Scientist: Which surface of this alphaproteobacterial 2Fe-2S ferredoxin does the nanobody cover?

Colleague: A largely acidic helix, the stretch that follows it, a cysteine-bearing loop and the C-terminal tail. All structures and binding effects here are computational estimates that only experiments could confirm.

Scientist: I number each chain sequentially, without an antibody scheme.

The target is: MPSVIFVKRDGSEVTIEADAGLSVMEIGRDNGIGLEGTCGGSLSCATCHVVVDEAWVEKTGAPSADEEDMLDLAFGLEDTSRLGCQIKMTDDLDGLKLRLPDDD

The starting nanobody is: QVKLQQSGGGLVQPGGSLRLSCAASESILRRYEAGWYRQAPGNQRELVATISVRLRTRYADSVKGRFTISRDNAKNTVYLQMNNLEPGDTAVYYCNLARRDRSNELVDYWGQGTQVTVSS

Modelled complex:
């Protein structure tokens, strides 16, 4: 079972084992790390915004144009920002590290 | 209150150039996507160009290759360089700053509008 590492806003790390095929949004939302997913992955919100660790950017791939459009307006946008609903866990992403964006 | 002050419009012949400016109150531009929109009489307001906080740009098909949007966060100013102007570019041009807040609600500001007229 692959694992994902969330760096919470207080700097602590939480490692969560999750089935391949779940999105980062579903994993974070369901395990109480402070990640939301208001639109349920429909790309009509940016509440599942995560910042991908630089070591993992290549493996998580590039966002689609629709994801980039929603991200452009997102609160706390950073260079490696993604929408967590658009990243699906695979065995190749075992150990994926990402964090929540800073509050304002 | 945030204000956007526009300048730089006017009358120009076809093939000419104009540069529009939009100055914002201090400290807000760097947090917002900036854009230029235009509205000709009898038409709906249409997107011309946007530039994101990460400097990703988008252009309407009708202006690609002729118009360039830019931002200078130190001066709190957004620019639109318009080259090879055509009569179809005649419109009132509006600058816009936009972002979403934590509740995913749109927060935006609009400039007062600047007339651009392209006529021989």
């Amino acid at each position: 079972m692959p694992s994902v590492i969330f760096v919470k806003r207080d700097g602590s790390e939480v490692t969560i084992e999750a089935d391949a095929g779940l999105s980062v949004m579903e994993i974070g939302r369901d395990n109480g790390i402070g990640l939301e997913g208001t639109c349920g992955g429909s790309l009509s919100c940016a509440t599942c915004h995560v910042v991908v660790d630089e070591a993992w950017v290549e493996k998580t791939g590039a966002p689609s144009a629709d994801e980039e459009d929603m991200l452009d307006l997102a609160f706390g946008l950073e260079d490696t920002s993604r929408l967590g609903c658009q990243i699906k866990m695979t065995d190749d992403l075992d150990g994926l590290k990402l964090r929540l964006p800073d509050d304002d | 209150q945030v204000k956007l002050q526009q300048s730089g419009g006017g009358l120009v012949q076809p093939g000419g150039s104009l540069r529009l400016s939009c100055a914002a109150s201090e400290s807000i531009l760097r947090r917002y996507e900036a854009g230029w929109y235009r509205q000709a009489p009898g038409n709906q307001r249409e997107l011309v160009a946007t530039i994101s906080v990460r400097l990703r740009t988008r252009y309407a098909d009708s202006v690609k290759g002729r118009f360039t949007i830019s931002r200078d966060n130190a001066k709190n100013t957004v620019y639109l360089q318009m080259n090879n102007l055509e009569p179809g570019d005649t419109a009132v041009y509006y600058c816009n700053l936009a972002r979403r807040d934590r509740s995913n609600e749109l927060v935006d500001y609009w400039g007062q509008g600047t007339q651009v007229t392209v006529s021989s």

What do R56T and R58D in the binder's CDR2 do?

Colleague: This variant scores below the start, which remains the incumbent. Two positive charges go and a negative one arrives, but neither design has a reliable pose, so I cannot point to a lost contact.

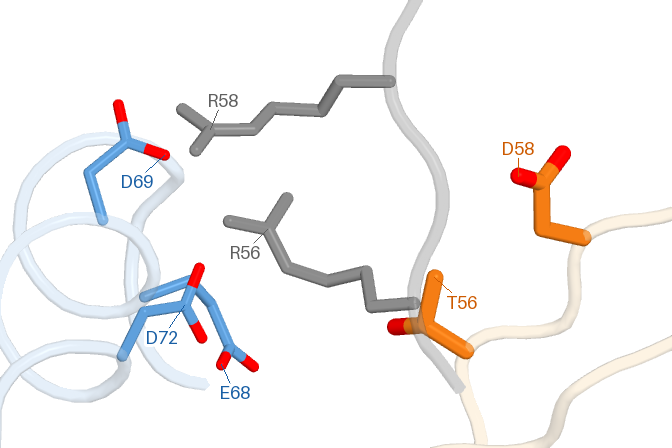
R56T and R58D near target E68, D69 and D72, with old side chains gray, new ones orange and target residues blue. Only one of the repeated predictions is pictured each time, with dashes for its possible hydrogen bonds; the text counts only contacts that most of the models share.

Scientist: What about R56I with R100E in CDR3?

Colleague: The pair is predicted to impair binding. Trading arginines for a hydrophobe and an acid may suit an acidic target poorly, though the placement stays uncertain.

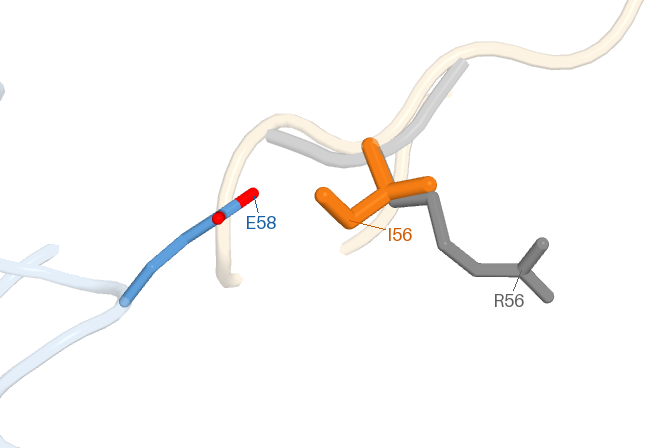
R56I near target E58, with the old binder laid onto the new pose.

Scientist: And R54E, R56S and A98Y together?

Colleague: They also score below the start. CDR2 becomes more negative and CDR3 gains an aromatic ring, with no dependable model to separate the effects.

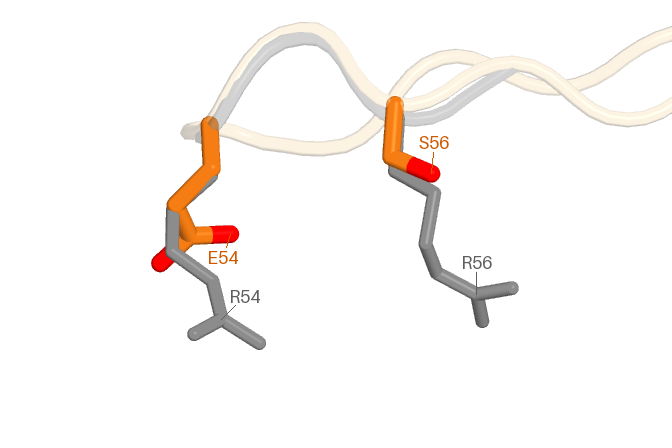
R54E and R56S, with the old binder laid onto the new pose and no target residue close enough to draw.

Scientist: How do S52G, R56K and R102F fare?

Colleague: Predicted binding is impaired. Lysine preserves the charge at 56, but 52 loses its side chain and 102 its charge. The pose is unresolved, so any of them could be responsible.

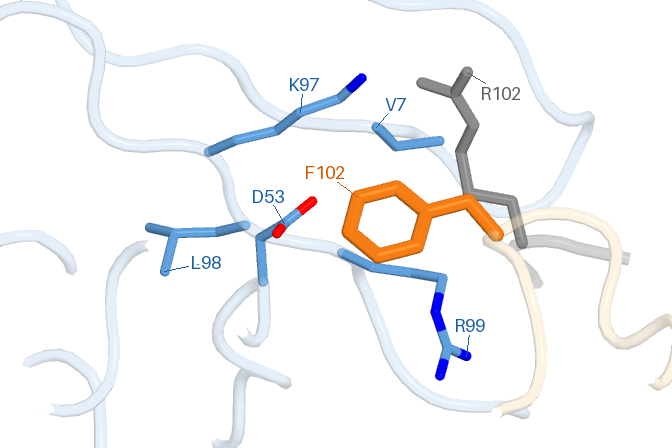
R102F with target V7, D53, K97, L98 and R99, the old binder laid onto the new pose.

Scientist: Suppose CDR2 takes S52D and R54K.

Colleague: That scores below the start. The added acid might be repelled by the target, but there are no trustworthy contacts to show it.

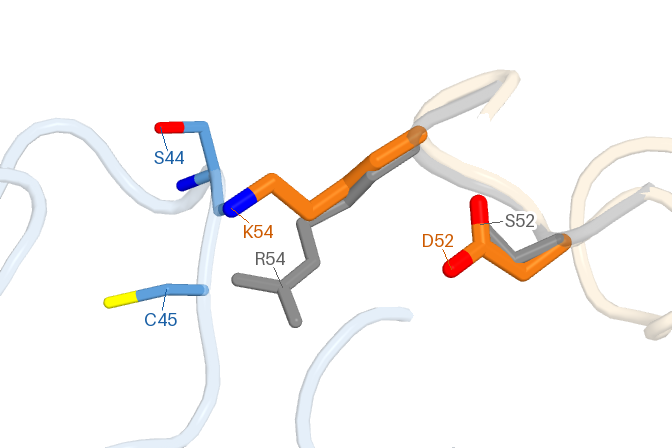
S52D and R54K near target S44 and C45, with the old binder laid onto the new pose.

Scientist: What does R58D do alone?

Colleague: It is predicted to impair binding. Reversing this charge is therefore unfavorable by itself, although the binder still has no settled position.

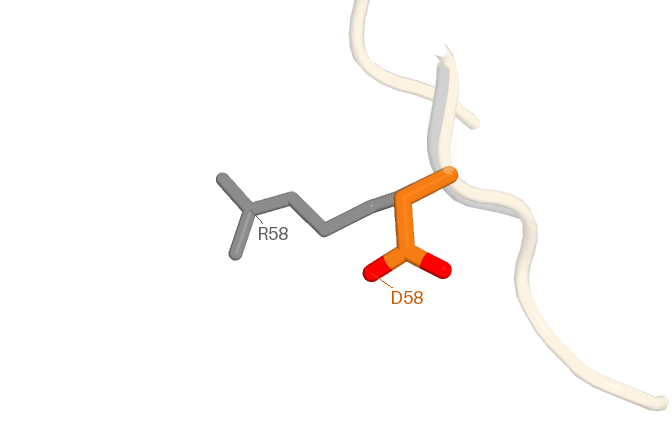
R58D, with the old binder laid onto the new pose and no target residue within drawing range.

Scientist: And R56N alone?

Colleague: It scores below the start too. Asparagine is polar but shorter and neutral, so arginine's reach or charge may matter, even with the geometry unclear.

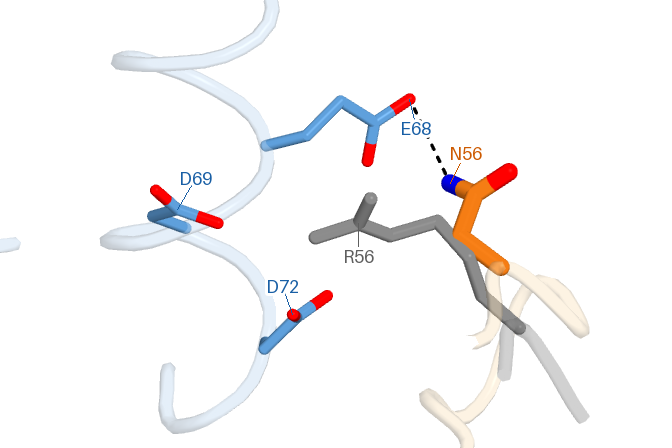
R56N with target E68, D69 and D72.

Scientist: What if CDR3 takes R102F and N104Y?

Colleague: These substitutions are predicted to impair binding. Two aromatic rings replace polar side chains without producing a credible pose, and the start stays the incumbent.

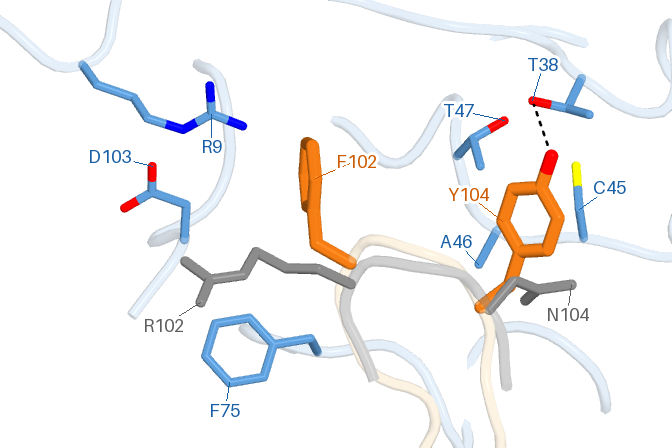
R102F and N104Y among target R9, T38, C45, A46, T47, F75 and D103.

Scientist: How about R54K and R58K?

Colleague: This variant is predicted to improve binding and becomes the incumbent. A defined pose now appears. Binder K54 rests against target L77 and D79 and hydrogen-bonds to the D79 backbone, while binder K58 forms a salt bridge with target D69. Both substitutions keep the positive charge on a slimmer side chain, but I cannot credit either separately.

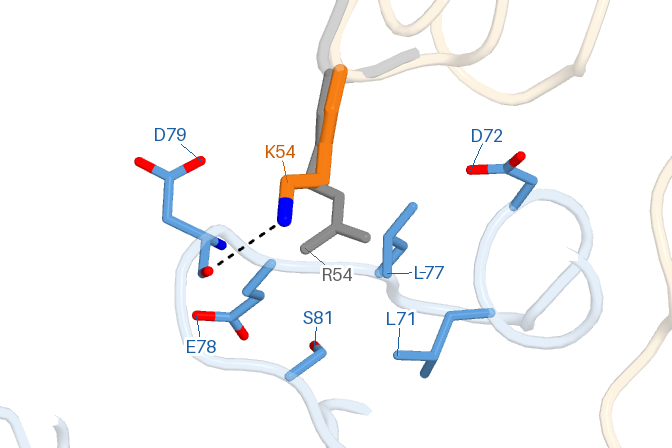
R54K with target L71, D72, L77, E78, D79 and S81.

Scientist: From there, what do R31Y in CDR1, K54E and K58G do?

Colleague: They score far below the incumbent, and the pose becomes unreliable. Binder R31 has a salt bridge to target D104, and K58 has one to D69; tyrosine and glycine can make neither. Glutamate at 54 also brings negative charge toward target D79. Lost charge complementarity is a plausible shared cause.

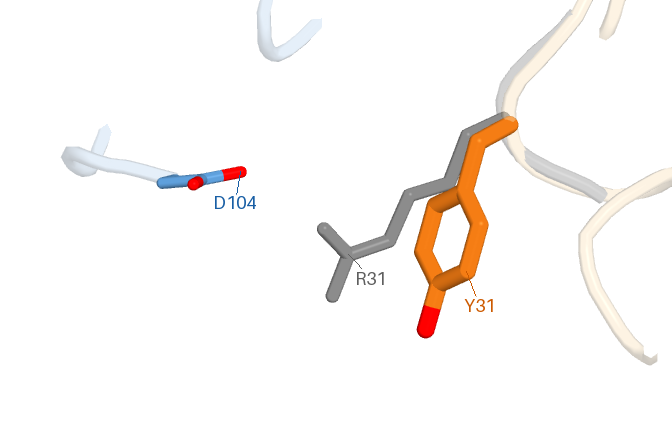
R31Y and target D104, with the variant laid onto the earlier design's pose.

Scientist: And R56H with N104Y?

Colleague: The prediction is greatly impaired binding, with no clear placement left. In the incumbent, binder R56 forms salt bridges with target E68, D69 and D72, which a shorter, mostly neutral histidine is unlikely to maintain. Binder N104 lies against target C45 and T47 and hydrogen-bonds to the A46 backbone, where tyrosine may be too bulky. Either loss could dominate.

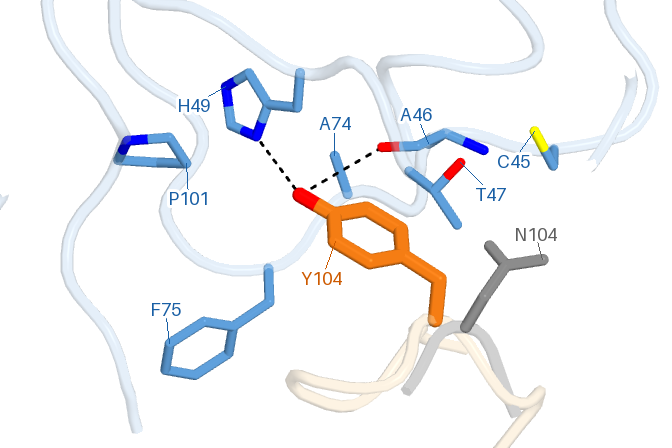
N104Y with target C45, A46, T47, H49, A74, F75 and P101.

Scientist: What happens with E33K in CDR1 and S52K?

Colleague: The variant scores far below the incumbent and loses its defined pose. Binder E33 touches target L73 and sits near the like charge of D72, while S52 fits against D72. Lysines look attractive on charge alone, but two long cations may crowd this spot or repel neighboring binder residues.

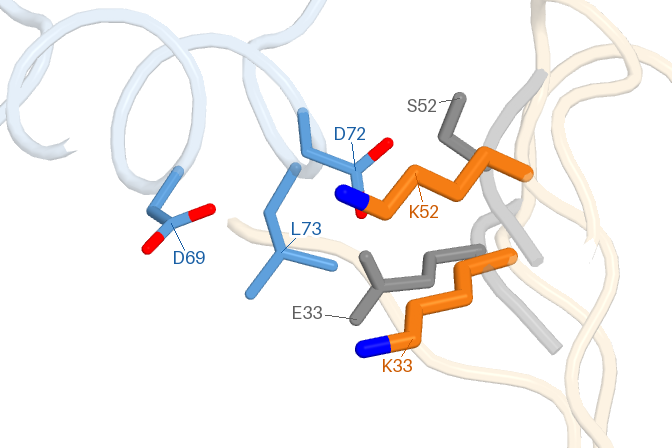
E33K and S52K with target D69, D72 and L73.

Scientist: And E33L by itself?

Colleague: It is predicted to improve binding greatly, making it the new incumbent. Leucine packs against both target D72 and L73, probably relieving the repulsion while supplying a nonpolar surface. Nearby, binder K54 gives up its hydrogen bond to the D79 backbone and gains a salt bridge to target E68, and K58 now packs against D69.

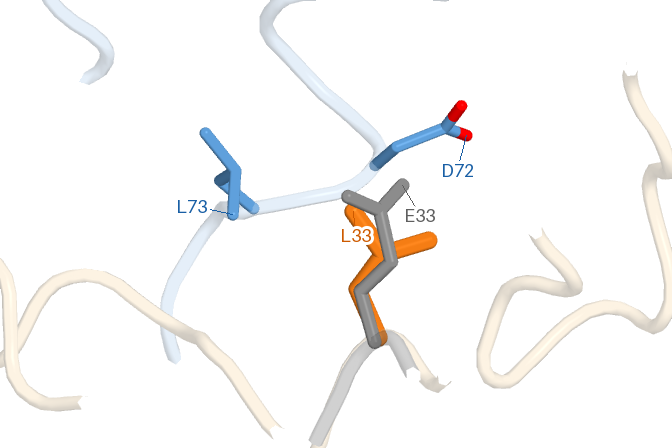
E33L with target D72 and L73.

Scientist: What do K54R, R99Q and R100L do on that background?

Colleague: Together they score above the incumbent and replace it. Arginine at 54 keeps the E68 salt bridge and L77 contact, extends along target E78 and D79, and hydrogen-bonds to the backbones of E78, D79 and S81. Its guanidinium group offers more donors than lysine's amine. In CDR3, Q99 lies against target F75 as arginine did, and L100 retains the backbone-to-backbone hydrogen bond with target L73 while adding packing there.

The gain belongs to the set. Still, the return of arginine suggests that lysine at 54 is not essential to the pose.

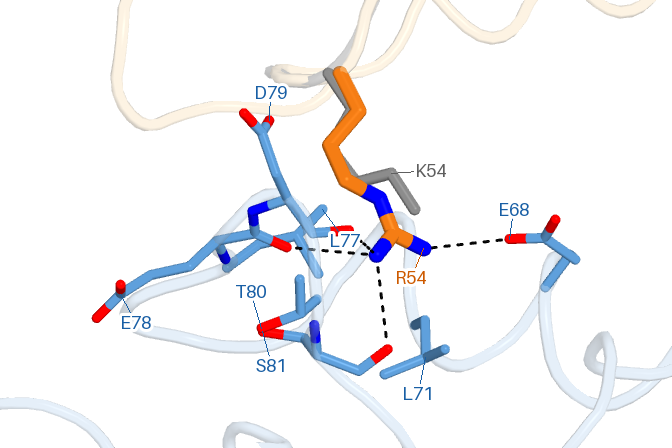
K54R with target E68, L71, L77, E78, D79, T80 and S81.

Scientist: What about L33A?

Colleague: It scores far below the incumbent, so leucine stays. Alanine only grazes target D72 and L73, and binder K58 loses its packing against D69. Since alanine is also uncharged, removing the acid seems to be only part of leucine's value; filling the space appears to matter too.

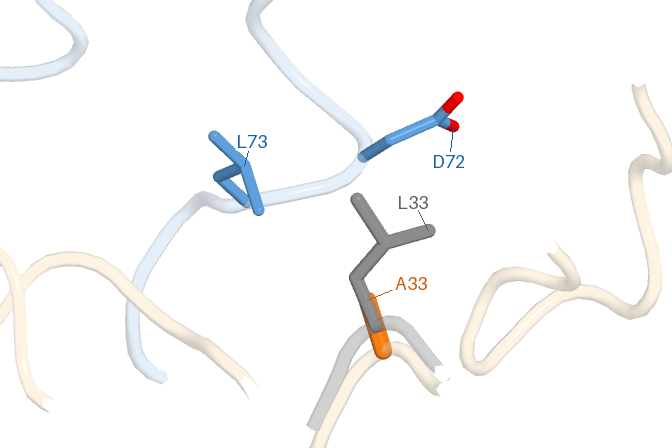
L33A with target D72 and L73.

Scientist: And L106K in CDR3?

Colleague: Predicted binding is essentially unchanged, and the incumbent stands. Leucine only brushes target L73 and lysine finds no consistent partner, suggesting that this position is peripheral.

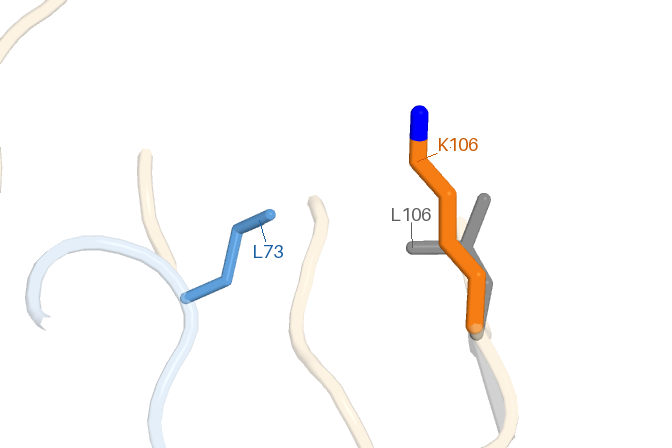
L106K with target L73.

Scientist: Which design is best overall?

Colleague: The one carrying E33L, R58K, R99Q and R100L, with the original R54 restored. It scores far above the start, though its predicted interface is only moderately confident.

Its sequence is: QVKLQQSGGGLVQPGGSLRLSCAASESILRRYLAGWYRQAPGNQRELVATISVRLRTKYADSVKGRFTISRDNAKNTVYLQMNNLEPGDTAVYYCNLAQLDRSNELVDYWGQGTQVTVSS

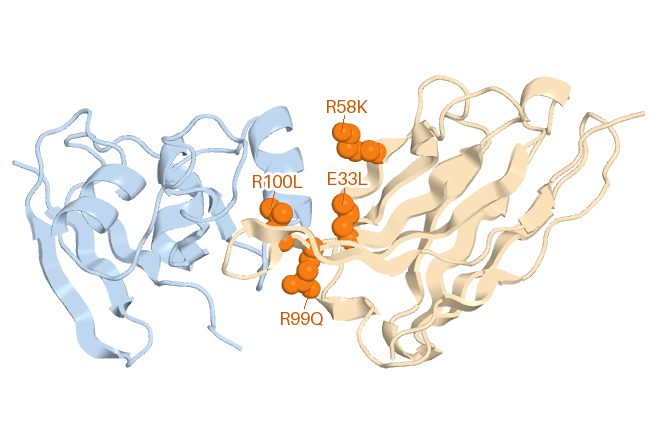
The final complex, with the target pale blue, the binder pale orange and side chains that differ from the start as orange spheres.

Scientist: So what does this target want from a binder?

Colleague: The predictions favor long, positive CDR2 side chains along the acidic helix: R56 pairing with target D69 and D72, K58 with D69, and R54 with E68 while also reaching the backbone beyond the helix. They favor leucine at binder 33 against target D72 and L73, with the small S52 also touching D72.

In CDR3, the modelled interface uses L100 against target L73, Q99 and R102 against F75, an R102 salt bridge to D103, and the compact, polar N104 at the C45 to T47 loop. Those preferences are less certain, because none is tested alone.

The predictions argue against acids in CDR2, neutral replacements at 56, and glutamate or alanine at 33. Paired lysines at 33 and 52 and combinations containing tyrosine at 104 also fare poorly. Even on this acidic surface, positive charge appears to help only where it fits and has a partner.